Side-chain replacements in a minibinder for U2 small nuclear ribonucleoprotein B

The target is U2 small nuclear ribonucleoprotein B.

Target sequence: MSASVEPIQTLYINNLNDKLSKEQLKQSLYLLFSQFGTILDIVALKTERMRGQAWVSYLSVQNATDAMNKLQGFDFFGKPMKIQYAKTKSNAVERFEKALQVKA

Starting binder sequence: DEEEFEEELEELMEEIERNSGNKEEARRLFKAIREDEFLAEVFIQIVKRNPGGLDAERILRGIKNYLEEKEKKKSQ

In silico complex, binder last:
């Protein structure tokens, strides 16, 4: 094992264009990443420390892995994306998993 | 130039449509993209990175997923 980060449903993306509005960034990422599966949530932050960053959560780990592999370095609005697995699940993924457990 | 943008958009949409298994659905999805200039710009970037028939169905799936989710939020 070379790293402590394991494949999970949430991707962390940085080096994004920070001239887009928060809504524009979320719309564009949604359209781009929906090619690879059902998206549970997208979080985009516009603070000075967090701008140019986003988290995309998929229904499954396989969807996230496919997207990361295909979109690594994708030139989006003039900047190549840098994509990696997030360190933790998003709130939307946790809520989705809890909903499945309650029904079961 | 708006006319140059429109020509590029239409050329890319025609290419995707040609490589789709359901041309009617493709045209319907593209109508929604044409109505939003920002989404049309995003679409152009996506297609230019993913040329040809192998990605036509994936691109159309992305548009369909986006529009379905947007419609769900509107009805709630």
């Amino acid at each position: 094992m070379s790293a402590s980060v394991e494949p999970i449903q949430t991707l962390y993306i940085n080096n994004l264009n920070d001239k887009l509005s928060k809504e524009q960034l979320k719309q564009s990422l949604y359209l781009l990443f929906s090619q690879f599966g059902t998206i549970l949530d997208i979080v985009a932050l516009k603070t000075e420390r967090m701008r140019g960053q986003a988290w995309v959560s998929y229904l499954s780990v396989q969807n996230a892995t496919d997207a990361m592999n295909k979109l690594q370095g994708f030139d989006f609005f003039g900047k190549p994306m840098k994509i990696q697995y997030a360190k933790t699940k998003s709130n939307a993924v946790e809520r989705f998993e809890k909903a499945l457990q309650v029904k079961a | 130039d708006e006319e140059e943008f429109e020509e590029e958009l239409e050329e890319l949409m025609e290419e995707i449509e040609r490589n789709s298994g359901n041309k009617e659905e493709a045209r319907r999805l593209f109508k929604a993209i044409r109505e939003d200039e920002f989404l049309a710009e995003v679409f152009i970037q996506i297609v230019k990175r993913n040329p040809g028939g192998l990605d036509a169905e994936r691109i159309l799936r992305g548009i369909k997923n986006y529009l379905e989710e947007k419609e769900k939020k509107k009805s709630q």

All structures and binding effects described here are computed predictions, not laboratory measurements.

The first candidate changes R to G at binder position 49, in helix 3, where arginine rests against target F74. In this binder, the replacement is predicted to boost binding. G49 only grazes F74, so the benefit may come from removing bulk or positive charge. This becomes the best design so far, on which candidates are built until one improves on it.

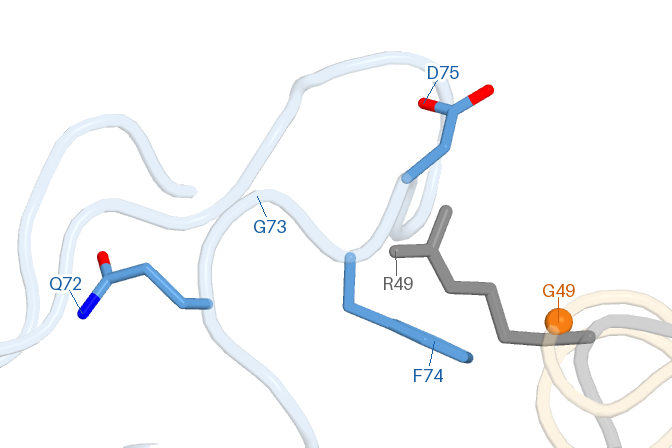
R to G at position 49 near target Q72, G73, F74 and D75, with the old side chain gray, the new orange and the target blue. The close-ups each come from a single predicted structure, whose polar contacts are dashed; the description keeps to bonds found in a majority of the models.

The next candidate changes E to R at position 7, a helix 1 site with no stable target contact. Its predicted binding is comparable to that of the best design so far. R7 also stays clear of the target, which probably explains why reversing the charge matters little. E7 is retained.

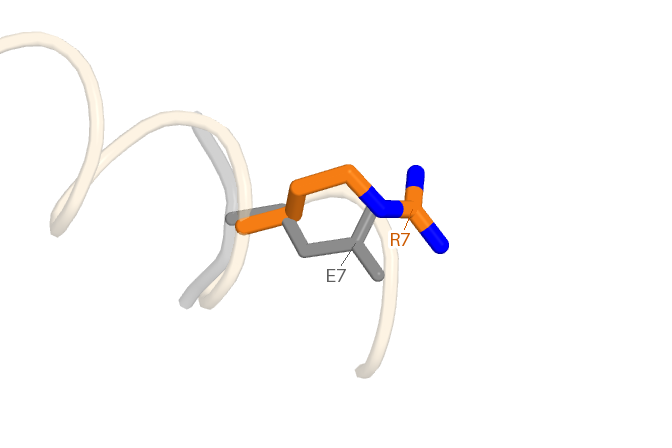
E to R at position 7, with no target residue near enough to draw.

V to N at position 42 alters a helix 3 residue nestled among target S28, L31, F76 and F77. As modeled, it appears to impair binding severely. No reliable binding pose emerges, plausibly because a polar amide is costly to bury in this largely hydrophobic patch.

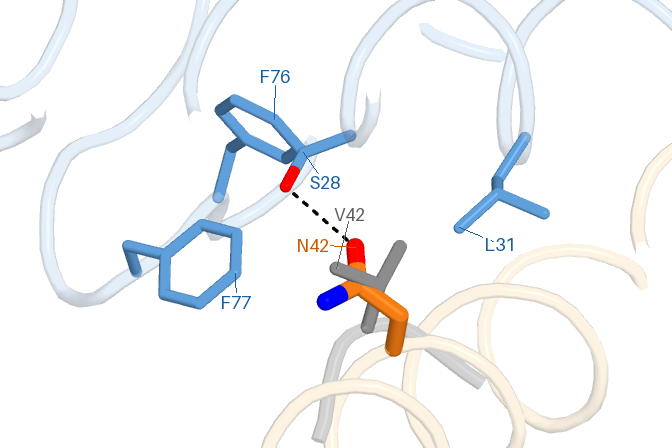
V to N at position 42, with target S28, L31, F76 and F77.

I to M at position 33 replaces a helix 2 residue that just brushes target L31. This candidate is predicted to bind far more loosely than the best design so far. M33 has no lasting target contact, and binder Q45 loses its packing against target F76. Isoleucine may support the interface indirectly, by holding the binder's helices in place.

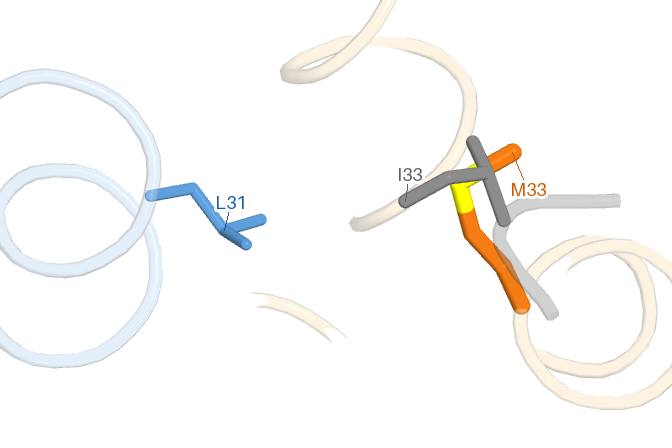
I to M at position 33, with target L31.

Three replacements come together next: F to Y at position 38, L to S at 39 and Y to T at 66. Binder F38 lies against target L20, Q24, Q27, S28 and F77, and L39 against Q27. Binder Y66, in helix 4, hydrogen-bonds to target Q27 and covers Q27, Y30 and L31. Predicted binding goes down sharply, and the binder cannot be placed with confidence. Lost hydrophobic surface is a likely cause, though no single replacement can be blamed.

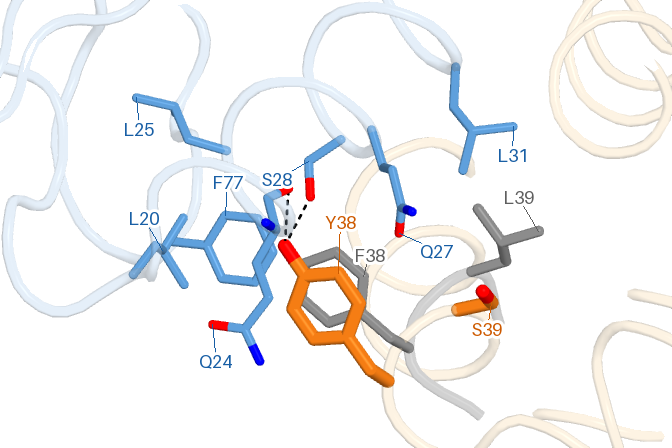
F to Y at position 38 and L to S at 39, with target L20, Q24, Q27, S28 and F77.

Another candidate changes N to D at position 22, N to Y at 50 and P to K at 51. Of these loop residues, only N50 reaches the target, skimming Q35 and F74. The computed result is a gain over the best design so far. Binder Y50 hydrogen-bonds to target Q35 and packs against Q35, K70 and F74. Binder K51 grazes target D75, D22 stays off the interface, and L39 gains contact with target L31. The aromatic ring plausibly helps, but its effect is not isolated. All three replacements are carried forward.

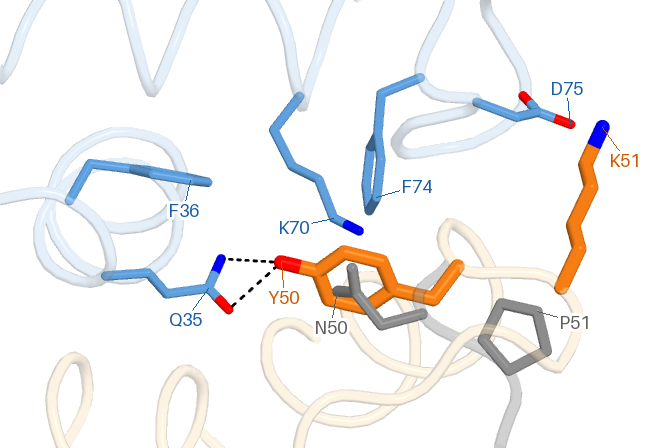
N to Y at position 50 and P to K at 51, with target Q35, K70, F74 and D75.

Next come K to I at position 51, R to M at 58 and I to L at 59. Binder K51 and I59 lightly touch target D75 and Q35, respectively, while R58, in helix 4, hydrogen-bonds to the target's Q35 backbone and lies along Q35 and F36. In this binder, the combination reduces predicted binding. M58 keeps the packing without the hydrogen bond, I51 loses D75, and L59 behaves as before. The polar losses may outweigh a new contact between binder I46 and target F76.

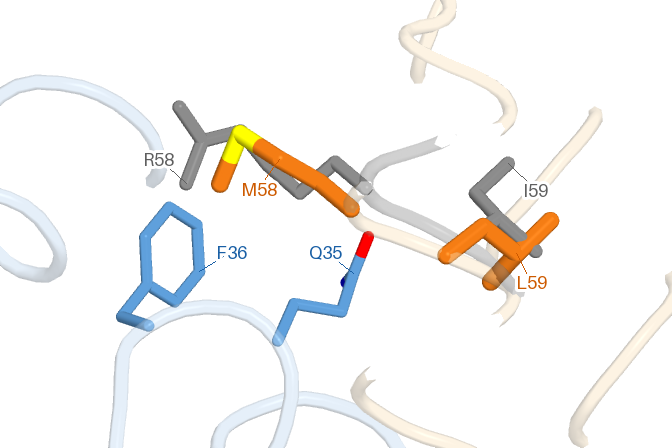
R to M at position 58 and I to L at 59, with target Q35 and F36.

L to S at position 12 is combined with V to I at 42 and Y to M at 50. Binder L12 is off the interface, V42 meets target S28, L31, F76 and F77, and Y50 engages target Q35, K70 and F74. The candidate is a much weaker predicted binder than the best design so far. I42 loses F76, M50 trades Q35 for target L71, and binder F38 loses target L20, Q27 and S28. The larger residue at 42 may unseat helix 3, although the other replacements could contribute.

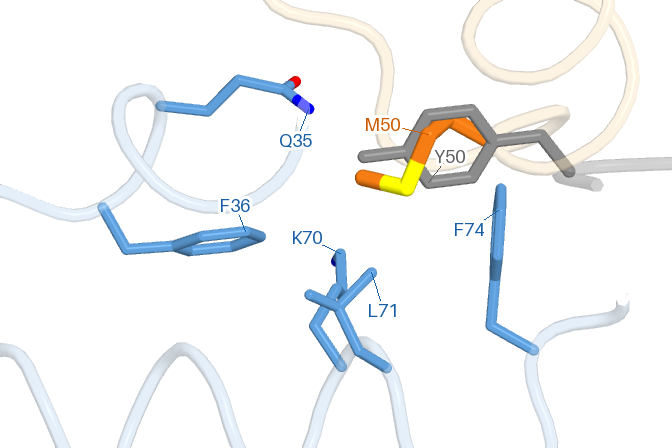
Y to M at position 50, with target Q35, F36, K70, L71 and F74.

The following candidate has Y to E at position 50, R to V at 58 and Y to F at 66. The old residues all combine packing with hydrogen bonds, Y50 and R58 to target Q35, and Y66 to target Q27. As modeled, the set appears to impair binding greatly. Those bonds vanish and E50 scarcely reaches the target, though F66 preserves the ring's packing. Binder F38 and L39 also lose contacts, while binder K73 gains target Y30. Ring packing at 66 seems insufficient to offset the losses.

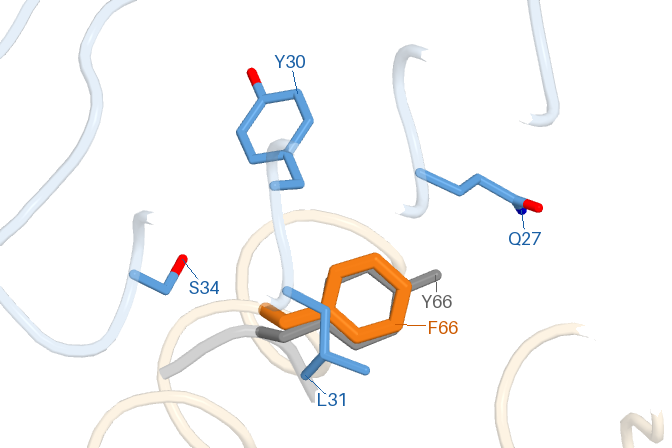
Y to F at position 66, with target Q27, Y30, L31 and S34.

G to V at position 49 adds a side chain where glycine skims target F74 and D75. The prediction is far looser binding than for the best design so far. V49 contacts target K70, L71 and F74, but binder Y50 loses F74 and binder R58 loses target F36. Together with the arginine result, this suggests that bulk here keeps other residues from seating well.

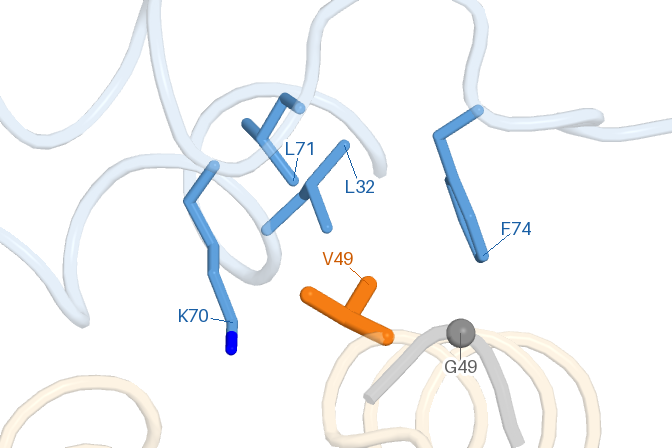
G to V at position 49, with the old binder overlaid on the new pose beside target L32, K70, L71 and F74.

I to V at position 46 accompanies R to N at 58 and E to D at 69. On the target, these residues originally touch L31 and L32, Q35 and F36, and Y30, respectively. Predicted binding drops steeply. V46 loses L31, N58 loses its packing, and binder V42 loses target F76. New hydrogen bonds from N58 to Q35 and D69 to Y30 apparently cannot compensate for the poorer fit of shorter side chains.

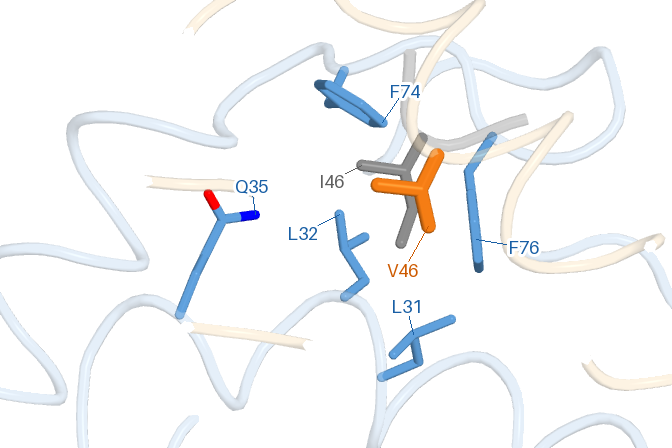
I to V at position 46, with target L31, L32, Q35, F74 and F76.

Another set comprises Y to I at position 50, G to Q at 53 and Y to S at 66. Binder Y50 spans target Q35, K70 and F74, Y66 spans target Q27, Y30 and L31, and loop residue G53 has no stable contact. The computed result is a loss relative to the best design so far. I50 keeps only F74, S66 keeps only L31, and Q53 brushes K70. Binder R61 and N65 gain hydrogen bonds to target S34, probably too little to replace both tyrosines.

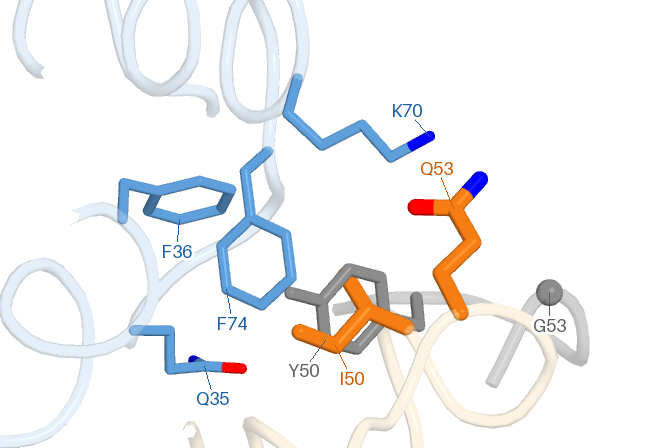
Y to I at position 50 and G to Q at 53, with target Q35, F36, K70 and F74.

K to V at position 51 replaces the loop lysine that grazes target D75. In this binder, it is predicted to reduce binding greatly, and no dependable pose is found. So light a contact does not explain so large an effect, particularly since the candidate with I51 retains a pose.

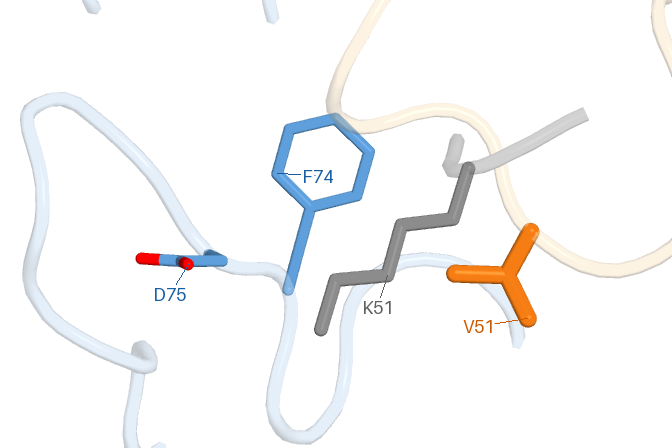
K to V at position 51, overlaid on the earlier pose beside target F74 and D75.

Next are Y to S at position 50, N to Q at 65 and K to L at 70. Binder Y50 engages target Q35, K70 and F74, N65 hydrogen-bonds to the target's S34 backbone, and the binder's own K70 skims target Q27. This is a weaker predicted binder than the best design so far. Q65 bonds to the backbone of target S34, G37 and I39, but S50 merely brushes F74, L70 makes no steady contact, and binder F38 and L39 lose packing. The added hydrogen bonds seem not to repay those losses.

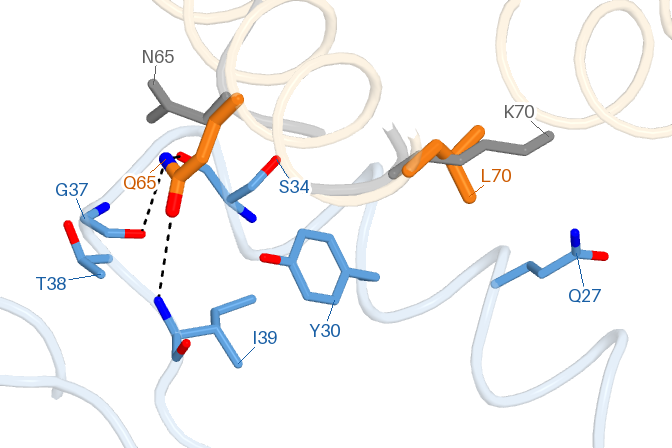
N to Q at position 65 and K to L at 70, with target Q27, S34, G37 and I39.

I to D at position 46 joins K to R at 51 and R to P at 58. Binder I46 sits on target L31 and L32, K51 near target D75, and R58 on target Q35 and F36. As modeled, binding appears severely impaired, with no trustworthy pose. Either a charge buried against leucines or a proline within helix 4 could be responsible.

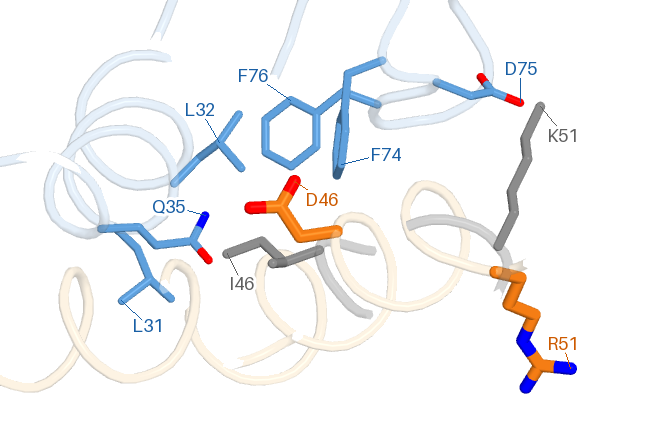
I to D at position 46 and K to R at 51, overlaid on the earlier pose beside target L31, L32 and D75.

L to S at position 39 comes with Y to M at 50 and K to H at 51. Binder L39 contacts target Q27 and L31, Y50 covers target Q35, K70 and F74, and K51 grazes target D75. Binding is expected to be far looser than for the best design so far. S39 hardly reaches L31, M50 holds only K70, and H51 loses contact. Target Q27 also loses binder F38's packing and Y66's hydrogen bond, suggesting that the interface loosens broadly.

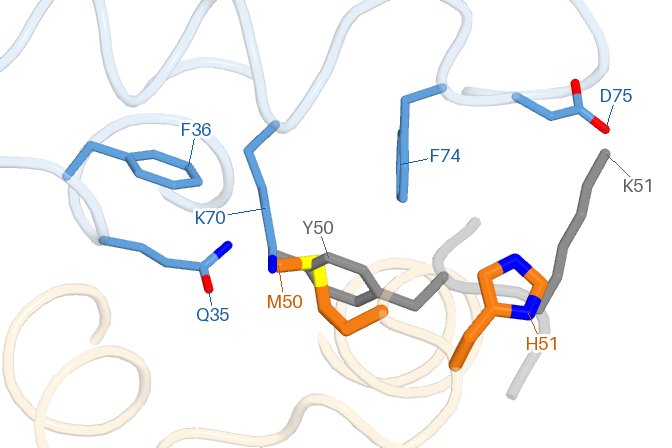
Y to M at position 50 and K to H at 51, with target Q35, K70, F74 and D75.

The next candidate has I to M at position 46, R to T at 58 and G to Y at 62. Binder I46 touches target L31 and L32, R58 touches target Q35 and F36, and G62, in helix 4, sits close to target L31, S34 and Q35. Predicted binding goes far down, and the binder's placement becomes uncertain. A tyrosine in glycine's narrow space could force the proteins apart, though M46 may also fit poorly.

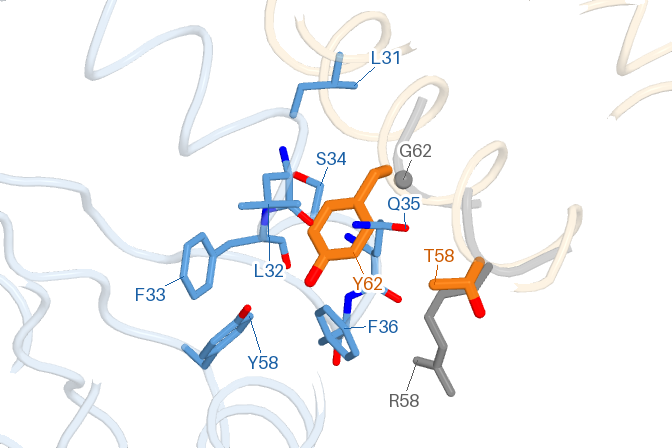
G to Y at position 62 and R to T at 58, overlaid on the earlier pose beside target L31, S34, Q35 and F36.

R to T at position 58 now appears alone, replacing the arginine that bonds to the target's Q35 backbone and lies along Q35 and F36. The computed result is approximate parity with the best design so far. T58 keeps only the Q35 packing. The other contacts thus seem dispensable, and earlier losses involving this position may owe more to the accompanying replacements. R58 stays.

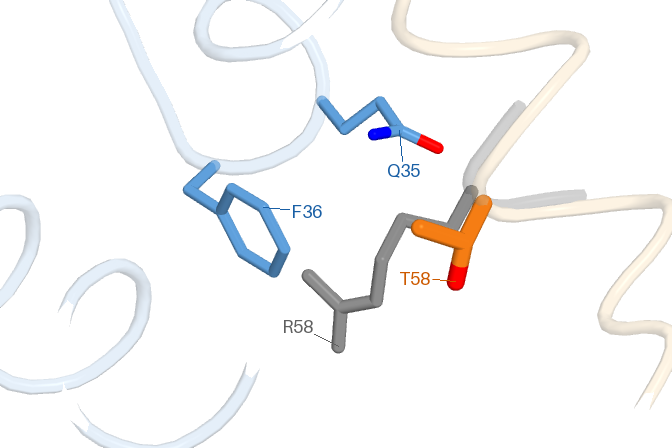
R to T at position 58, with target Q35 and F36.

F to L at position 38 is combined with E to I at 41 and E to M at 69. Binder F38 contacts target L20, Q24, Q27, S28 and F77, while E41 rests on target F77 and E69 on target Y30. In this binder, the combination boosts predicted binding. L38 keeps Q24, Q27 and F77, and I41 and M69 keep their aromatic partners, although binder R58 now lies near the like-charged target K70. Nonpolar side chains probably suit those rings better than glutamates do, but the individual effects are unresolved. All three replacements are kept.

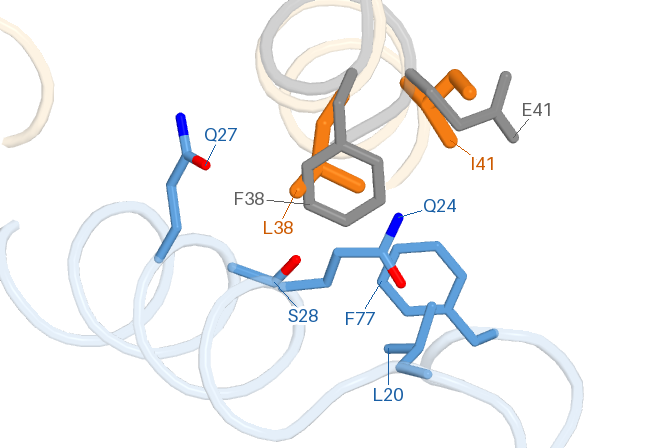
F to L at position 38 and E to I at 41, with target L20, Q24, Q27, S28 and F77.

This candidate is the best overall, with far better predicted binding than the start. It carries D22, L38, I41, G49, Y50, K51 and M69.

Final binder sequence: DEEEFEEELEELMEEIERNSGDKEEARRLFKAIREDELLAIVFIQIVKGYKGGLDAERILRGIKNYLEMKEKKKSQ

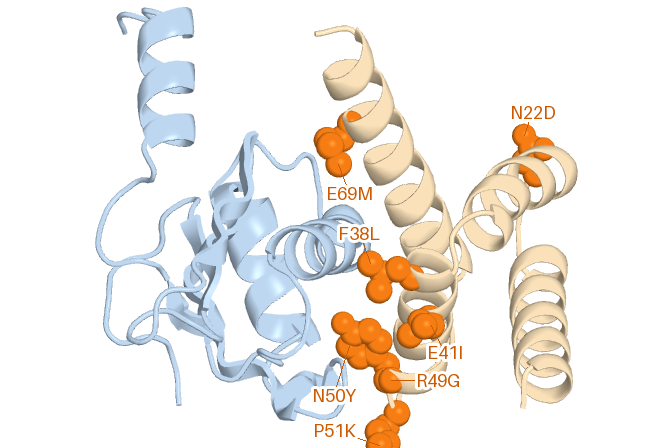
The final complex, with the target pale blue, the binder pale orange and the replaced side chains as orange spheres.

The predictions favor a hydrophobic face on binder helix 3: V42 against target L31, F76 and F77, I46 against target L31 and L32, and nonpolar residues at 38, 39 and 41 alongside. On helix 4, they favor tyrosine at 66, which both packs and hydrogen-bonds to target Q27, and possibly a nonpolar residue at 69 against target Y30. Binder D36 adds a hydrogen bond to target Q27, while Q45 and N65 bond to the target backbone at F77 and S34.

Where helix 3 meets the loop, the favored binder residues are G49, Y50 and K51, although Y50 packs only on target K70 in the final model and the role of K51 remains unexplained. Position 58 tolerates threonine. Single replacements argue against asparagine at 42, bulk at 49, methionine at 33 and valine at 51. Less directly, the combinations argue against shortening or charging 46, placing serine at 39, enlarging G62, or giving up either interface tyrosine.